User: How can a binder cover a surface where greasy side chains sit among charged ones, without stranding a charge away from water? The target is a helicase associated domain protein from an unclassified Curtobacterium.

Target: MPAPTPSLALLRSEYEALSALPTRQLTLDQRRSIDYFFADIDETAAVEPFVRRWIMRVHGLDAFVAQHARMPRADSRRPRPATDEQALVDTVAYFRQAHASGGYLDYQKRRLEAVPGFAWSPRDSTWSARFAEHQEFWEAHGFAPRRRSSDPAEVMIGRWVAHQRALESRGQLRADRAARLRAARYRVL

Starting binder: RTLREELAELFRRSARAEDVSEEELDLAREIVMKFRLLRKKVREAPRGSEEYRRNKDFLERYRGLFERAERRYFRLKEDFSRRERRDRRR

In silico complex, binder last:
Amino acid sequence: MPAPTPSLALLRSEYEALSALPTRQLTLDQRRSIDYFFADIDETAAVEPFVRRWIMRVHGLDAFVAQHARMPRADSRRPRPATDEQALVDTVAYFRQAHASGGYLDYQKRRLEAVPGFAWSPRDSTWSARFAEHQEFWEAHGFAPRRRSSDPAEVMIGRWVAHQRALESRGQLRADRAARLRAARYRVL
Amino acid sequence: RTLREELAELFRRSARAEDVSEEELDLAREIVMKFRLLRKKVREAPRGSEEYRRNKDFLERYRGLFERAERRYFRLKEDFSRRERRDRRR
């Protein structure tokens, strides 16, 4: 069995330490999160059934990702096949919806973030990949990606940069994205 | 202080537990969480170590007391949840 990711190992180390503290030194979120932590690491832990069920869903997702090296993918066929993968697609949608509604404890949020390939917003993952491509291009070549180039990948990056600048000029660039671009080693904005 | 020493003291305190109080819930919870942590340490420890042996022997010796504490923790947790729901009603 492969070692846990660094983020999962860090999360578990943190909750191991929190679990040793007296109750009055813990926030309500921490107290409730600790139940999820023990359900995650100890299948014999007596926890509420809804806690156990939630962790079992996470473990089902873990198993799929470990086996296939990817997140479950939605099937475009109609009617949709009744497969385990499609059930996991529904589980992932449920996780995202519950988080968007503000319903997740610290352990739940960070536990899902530790699943390889999991993203709360898949579109945010695509954005981050484009940003990384820009930074890596400039690092490798010593100059900014150009919109006029025989390299189609360079042209695509250049267009992405122009789009970010256009969004900023219209006041439509998300604040978190603008902050990341302004902090970048290689200028986007 | 070792986790075993802390647990032994907590079990002694637990022997005089009252039925329902916030202090009794916190005590039961602390016992349960620390016992689970000790169980984790045994699972992760090198088998030849003296600490592994002592921790494993402790877990076996105190298993019955732990099972009782876990049942009490769960019951107290439910009792306090029920009281909180009543207190929100008019």
């Amino acid at each position: 069995m492969p070692a846990p990711t660094p983020s999962l190992a860090l999360l578990r180390s943190e909750y191991e330490a929190l679990s040793a503290l007296p109750t009055r030194q813990l926030t309500l979120d921490q107290r409730r999160s600790i139940d999820y932590f023990f359900a995650d690491i100890d299948e014999t832990a007596a926890v509420e059934p809804f806690v156990r069920r939630w962790i079992m869903r996470v473990h089902g997702l873990d198993a799929f990702v470990a086996q296939h090296a990817r997140m479950p993918r939605a099937d475009s066929r109609r009617p949709r096949p009744a497969t385990d993968e499609q059930a996991l697609v529904d589980t992932v949608a449920y996780f995202r919806q519950a988080h968007a509604s503000g319903g997740y404890l610290d352990y739940q949020k960070r536990r899902l973030e530790a699943v390889p390939g999991f993203a709360w917003s898949p579109r945010d993952s695509t954005w981050s990949a484009r940003f990384a491509e820009h930074q890596e291009f400039w690092e490798a070549h010593g100059f900014a990606p150009r919109r006029r180039s025989s390299d189609p990948a360079e042209v695509m990056i250049g267009r992405w940069v122009a789009h970010q600048r256009a969004l900023e000029s219209r006041g439509q660039l998300r604040a978190d994205r603008a902050a990341r671009l302004r902090a970048a080693r290689y200028r986007v904005l | 202080r070792t986790l075993r020493e802390e647990l032994a003291e907590l079990f002694r305190r637990s022997a005089r537990a009252e039925d329902v109080s916030e202090e009794e819930l916190d005590l039961a919870r602390e016992i349960v969480m620390k016992f689970r942590l000790l169980r984790k340490k045994v699972r992760e420890a090198p088998r030849g170590s003296e600490e592994y042996r002592r921790n494993k022997d402790f877990l076996e010796r105190y298993r019955g007391l732990f099972e009782r504490a876990e049942r009490r923790y769960f019951r107290l947790k439910e009792d306090f949840s029920r009281r909180e729901r009543r207190d929100r009603r008019r």

Model: Each side chain has to suit its neighbors in shape and polarity. The structures and binding effects described here are plausible estimates from a structure prediction model; none is measured. Each variant is compared with the parent sequence, the best design up to that point, and all mutations are in the binder.

User: What does E70->F do?

Model: E70, in helix 3, rests against target A46 and hydrogen bonds to its backbone. Predicted binding is greatly reduced, and the variant has no reliable placement. Phenylalanine's side chain cannot hydrogen bond, and its bulk may fit poorly here.

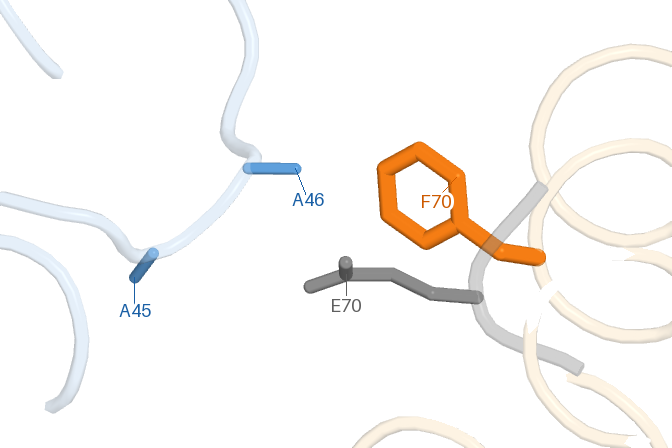
E70->F near target A45 and A46, with the old side chain gray, the new one orange and target residues blue. Here and below, any dashes link polar atoms that lie close in one sampled model; some don't hold up in repeat predictions, and the text doesn't count them.

User: And D26->K?

Model: D26, in helix 2, lies against target T23. The mutation is computed to be strongly unfavorable. The binding geometry becomes uncertain, perhaps because a long, positive side chain cannot replace a short acid beside that threonine.

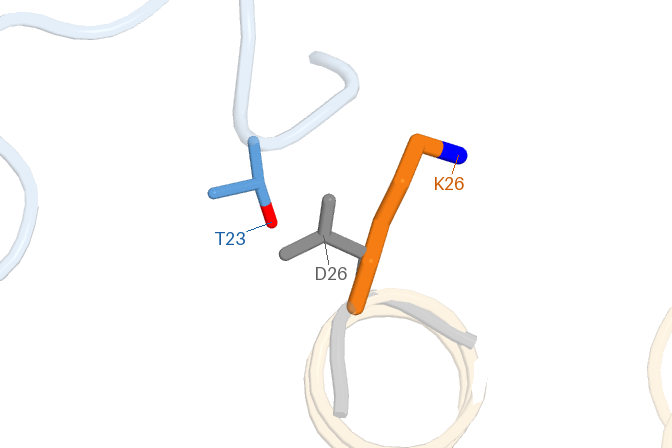
D26->K beside target T23.

User: What about S81->D?

Model: S81, in helix 3, has no consistent target partner. This variant is predicted to bind more tightly and becomes the parent sequence. D81 forms a salt bridge with target R31, which probably drives the gain. The binder also shifts: its E22 pairs with target R24 and its L25 meets target T23, while its M33 and K34 leave target I34 and A20.

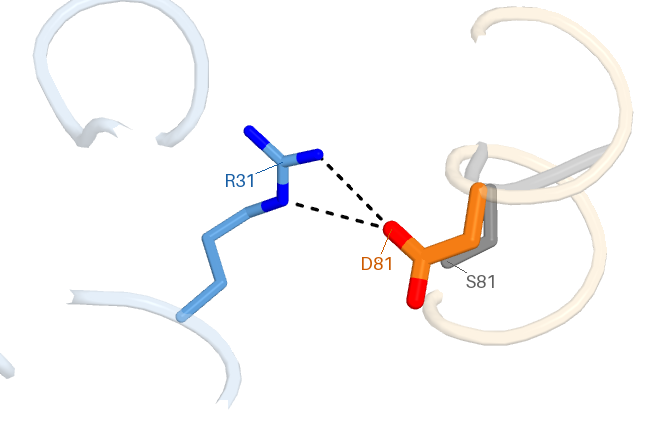
S81->D with target R31, the old binder overlaid on the new pose.

User: How does R36->L fare?

Model: R36, in helix 2, lies against target F38, I41, D42 and A45, forming a salt bridge with D42. Predicted binding is greatly improved, and L36 is carried forward. Leucine touches the same residues, while binder R43 takes up a bridge to target D42. This mostly nonpolar patch likely prefers a hydrocarbon, with the charge paired from nearby.

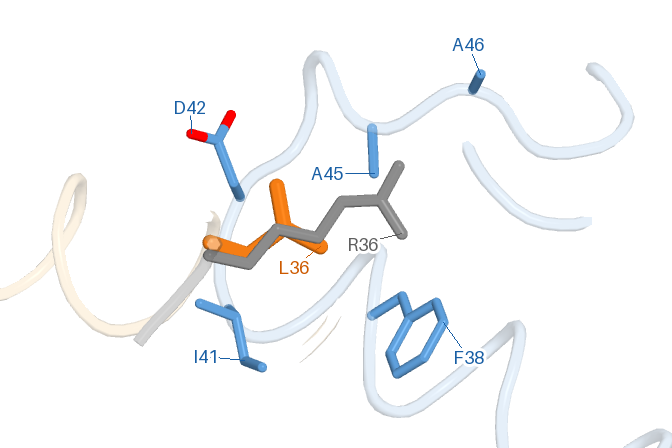
R36->L among target F38, I41, D42 and A45.

User: What happens with E78->V?

Model: E78, in helix 3, makes no lasting target contact. Predicted binding is essentially unchanged, so the parent sequence stays. Valine finds no partner either, and binder F74 loses its contact with target V47 at no evident cost.

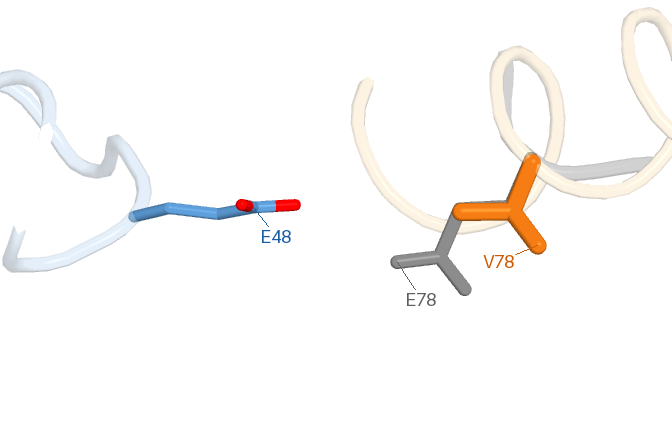
E78->V near target E48.

User: And V20->G/V32->K together?

Model: V20 sits in a loop without a steady target contact, and V32, in helix 2, touches target F38. The pair is expected to enhance affinity, and both join the parent sequence. K32 keeps the F38 contact and adds a hydrogen bond to the backbone of target A46. That bond may help, but G20, though it has no partner, could alter the loop, so neither earns the credit alone.

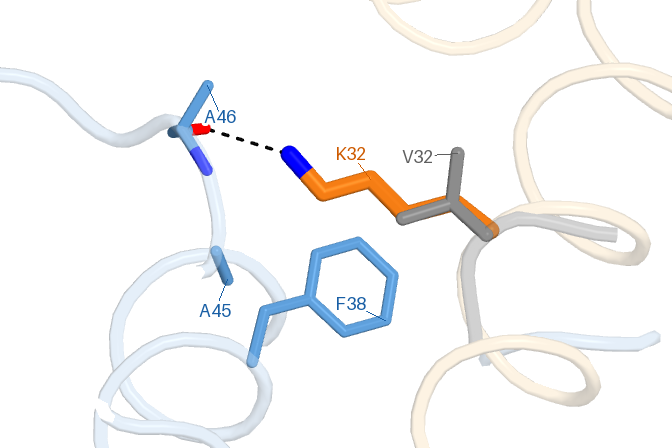
V32->K with target F38, A45 and A46.

User: What does R29->P do?

Model: R29, in helix 2, hydrogen bonds to target T23 and the backbones of S19 and L21, and lies against S19, I34 and F38. The variant is predicted to bind far more weakly. Proline only grazes target S19, T23 and F38. It supplies none of those bonds and may also distort the helix.

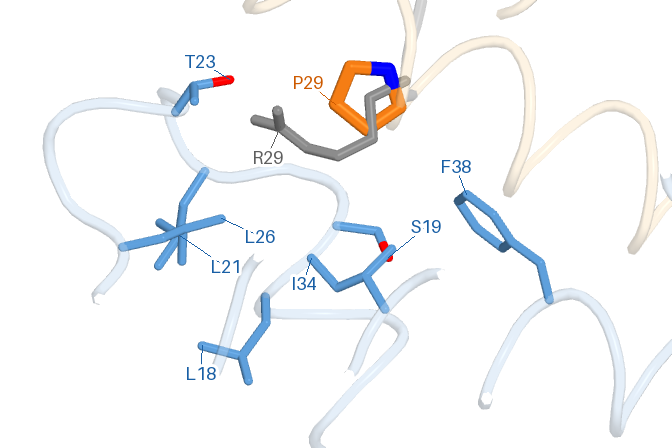
R29->P among target S19, L21, T23, I34 and F38.

User: What about R29->L/L37->I?

Model: R29 holds that same network, and L37, also in helix 2, touches target E16 and I41. The pair is computed to be about neutral and is not kept. L29 contacts target S19 and F38, I37 retains only E16, and binder M33 gains target A20. Nonpolar packing may offset the lost hydrogen bonds, suggesting that proline's problem goes beyond losing them.

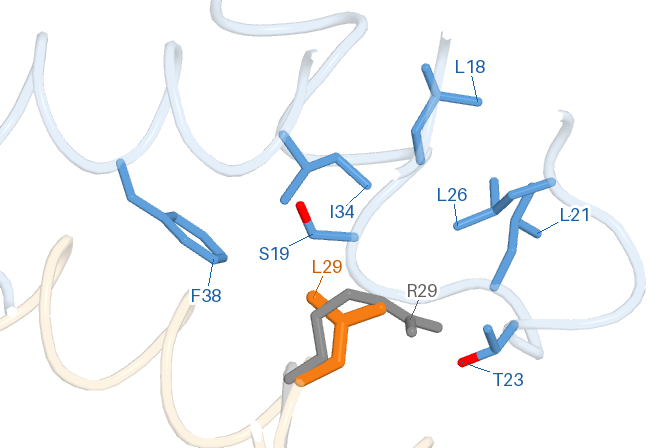
R29->L among target S19, L21, T23, I34 and F38.

User: And L36->K/F80->E?

Model: L36 covers target F38, I41, D42 and A45, while F80, in helix 3, lies against target T23 and R31. Predicted binding is sharply reduced, with no dependable binding geometry. Both mutations put charge where a nonpolar group sits, and either could be responsible.

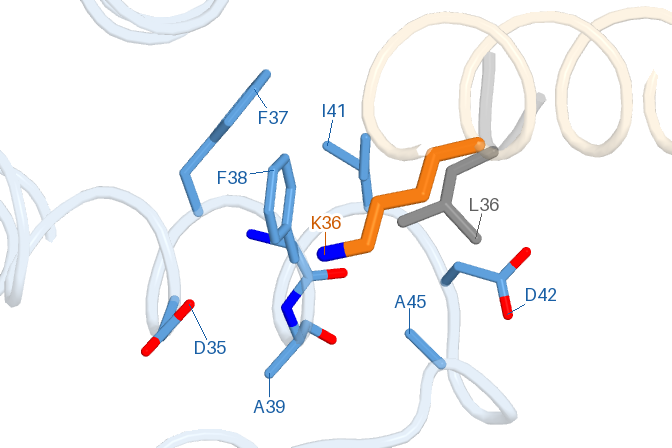
L36->K near target F38, I41, D42 and A45.

User: How does L25->T/L36->R compare?

Model: L25, in helix 2, touches target T23, and L36 occupies the patch around target F38. The variant is far inferior by the score, and its placement is too uncertain to read contacts. Restoring arginine plausibly undoes the earlier gain, though shortening residue 25 may contribute.

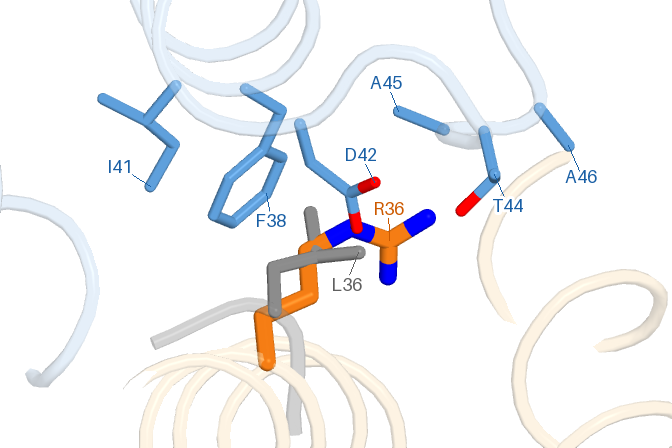
L36->R near target F38, I41, D42 and A45.

User: What about K32->V/L36->N?

Model: K32 contacts target F38 and the A46 backbone, next to L36 on its patch. These mutations are expected to reduce affinity. V32 still touches F38 but lacks the hydrogen bond. N36 touches target I41 and hydrogen bonds to D42, yet leaves F38 and A45, and binder R43 loses its bonds to I41 and D42. The new polar contact apparently cannot repay the combined losses.

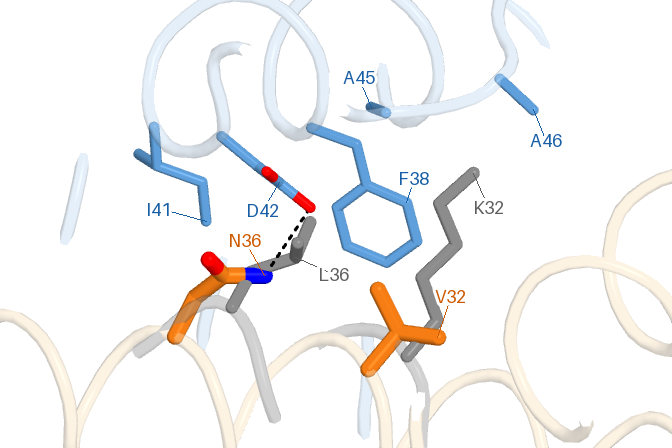
K32->V/L36->N with target F38, I41, D42, A45 and A46.

User: And E84->D?

Model: E84, in helix 3, forms a salt bridge with target R31. Predicted binding is about the same, and the parent sequence keeps E84. Aspartate preserves the bridge, so side chain length seems to matter little here.

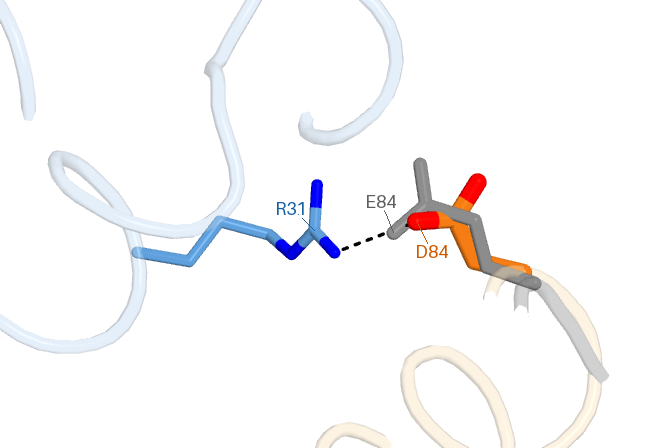
E84->D beside target R31.

User: What does R43->F/Y73->R do?

Model: R43, in helix 2, bonds to target D42 and the I41 backbone. Y73, in helix 3, hydrogen bonds to target D35 and touches F38. The combination is computed to be unfavorable. R73 keeps F38, forms a salt bridge with D35 and bonds to the target A46 backbone, but F43 has no steady partner and binder L36 slips off F38. Those losses may outweigh the gains, although neither mutation is tested alone.

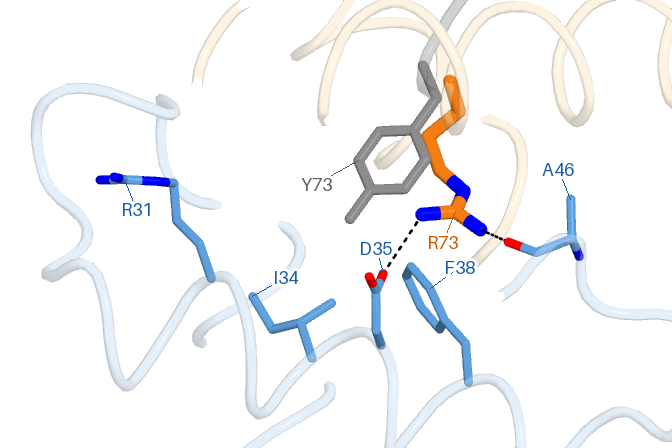
Y73->R with target D35, F38 and A46.

User: How about L36->Y/K41->A?

Model: L36 spans target F38, I41, D42 and A45, whereas binder K41, in helix 2, has no regular target contact. This variant is predicted to bind more weakly. Y36 retains only I41 and D42, and A41 finds no partner. The ring may be too bulky for leucine's place, though an effect of alanine cannot be excluded.

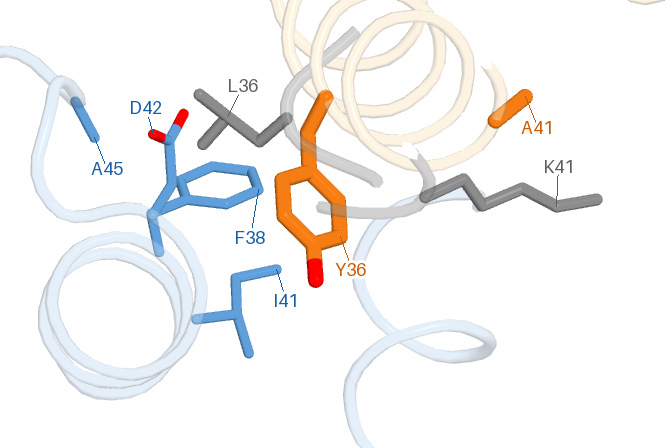
L36->Y/K41->A with target F38, I41, D42 and A45.

User: And D81->Y?

Model: D81 pairs with target R31. Predicted binding is effectively unchanged, so D81 stays. Tyrosine lies against R31, and that packing may substitute for the salt bridge.

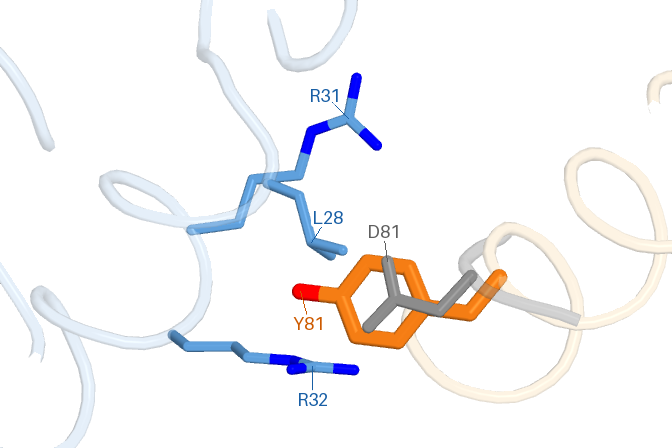
D81->Y near target L28, R31 and R32.

User: What happens with L36->T?

Model: L36 again starts against target F38, I41, D42 and A45. Predicted binding is reduced, and leucine stays. Threonine touches I41 and D42 but misses F38 and A45, probably because it is too short and polar to span the patch.

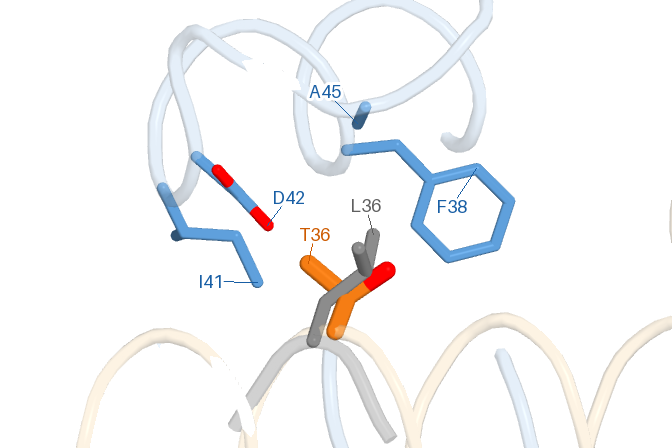
L36->T among target F38, I41, D42 and A45.

User: Which design is best overall?

Model: The one carrying V20->G/V32->K/R36->L/S81->D, which is predicted to bind far more tightly than the start.

Its sequence: RTLREELAELFRRSARAEDGSEEELDLAREIKMKFLLLRKKVREAPRGSEEYRRNKDFLERYRGLFERAERRYFRLKEDFDRRERRDRRR

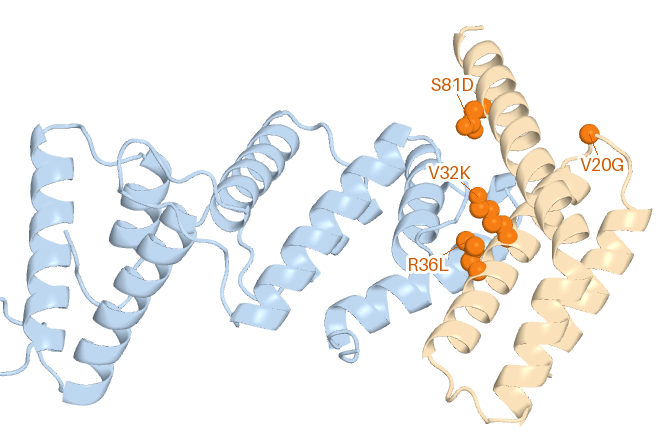
The whole final complex, with the target pale blue, the binder pale orange and side chains that differ from the start as orange spheres.

User: What does this target want from a binder?

Model: The predictions favor a nonpolar center with paired charges around it, presented by helices 2 and 3. The clearest preference is leucine at binder position 36, spanning target F38, I41 and A45. Arginine and threonine are each inferior there, as are the double mutants containing lysine, asparagine or tyrosine. Binder R29, K32, M33 and Y73 also gather around target F38.

Around that center, the favored design sets binder R39 and R43 against target D42, binder K77 against target D35, binder E22 against target R24, and binder D81 and E84 against target R31. There is some latitude: tyrosine serves about as well at 81, aspartate at 84, and leucine at 29 when accompanied by I37.

The predictions argue against proline at 29, lysine at 26 and phenylalanine at 70, where the favored residues hydrogen bond to the target's backbone. With less certainty, because the evidence comes from paired mutations, they also favor keeping binder L25 and F80 nonpolar and position 43 positively charged.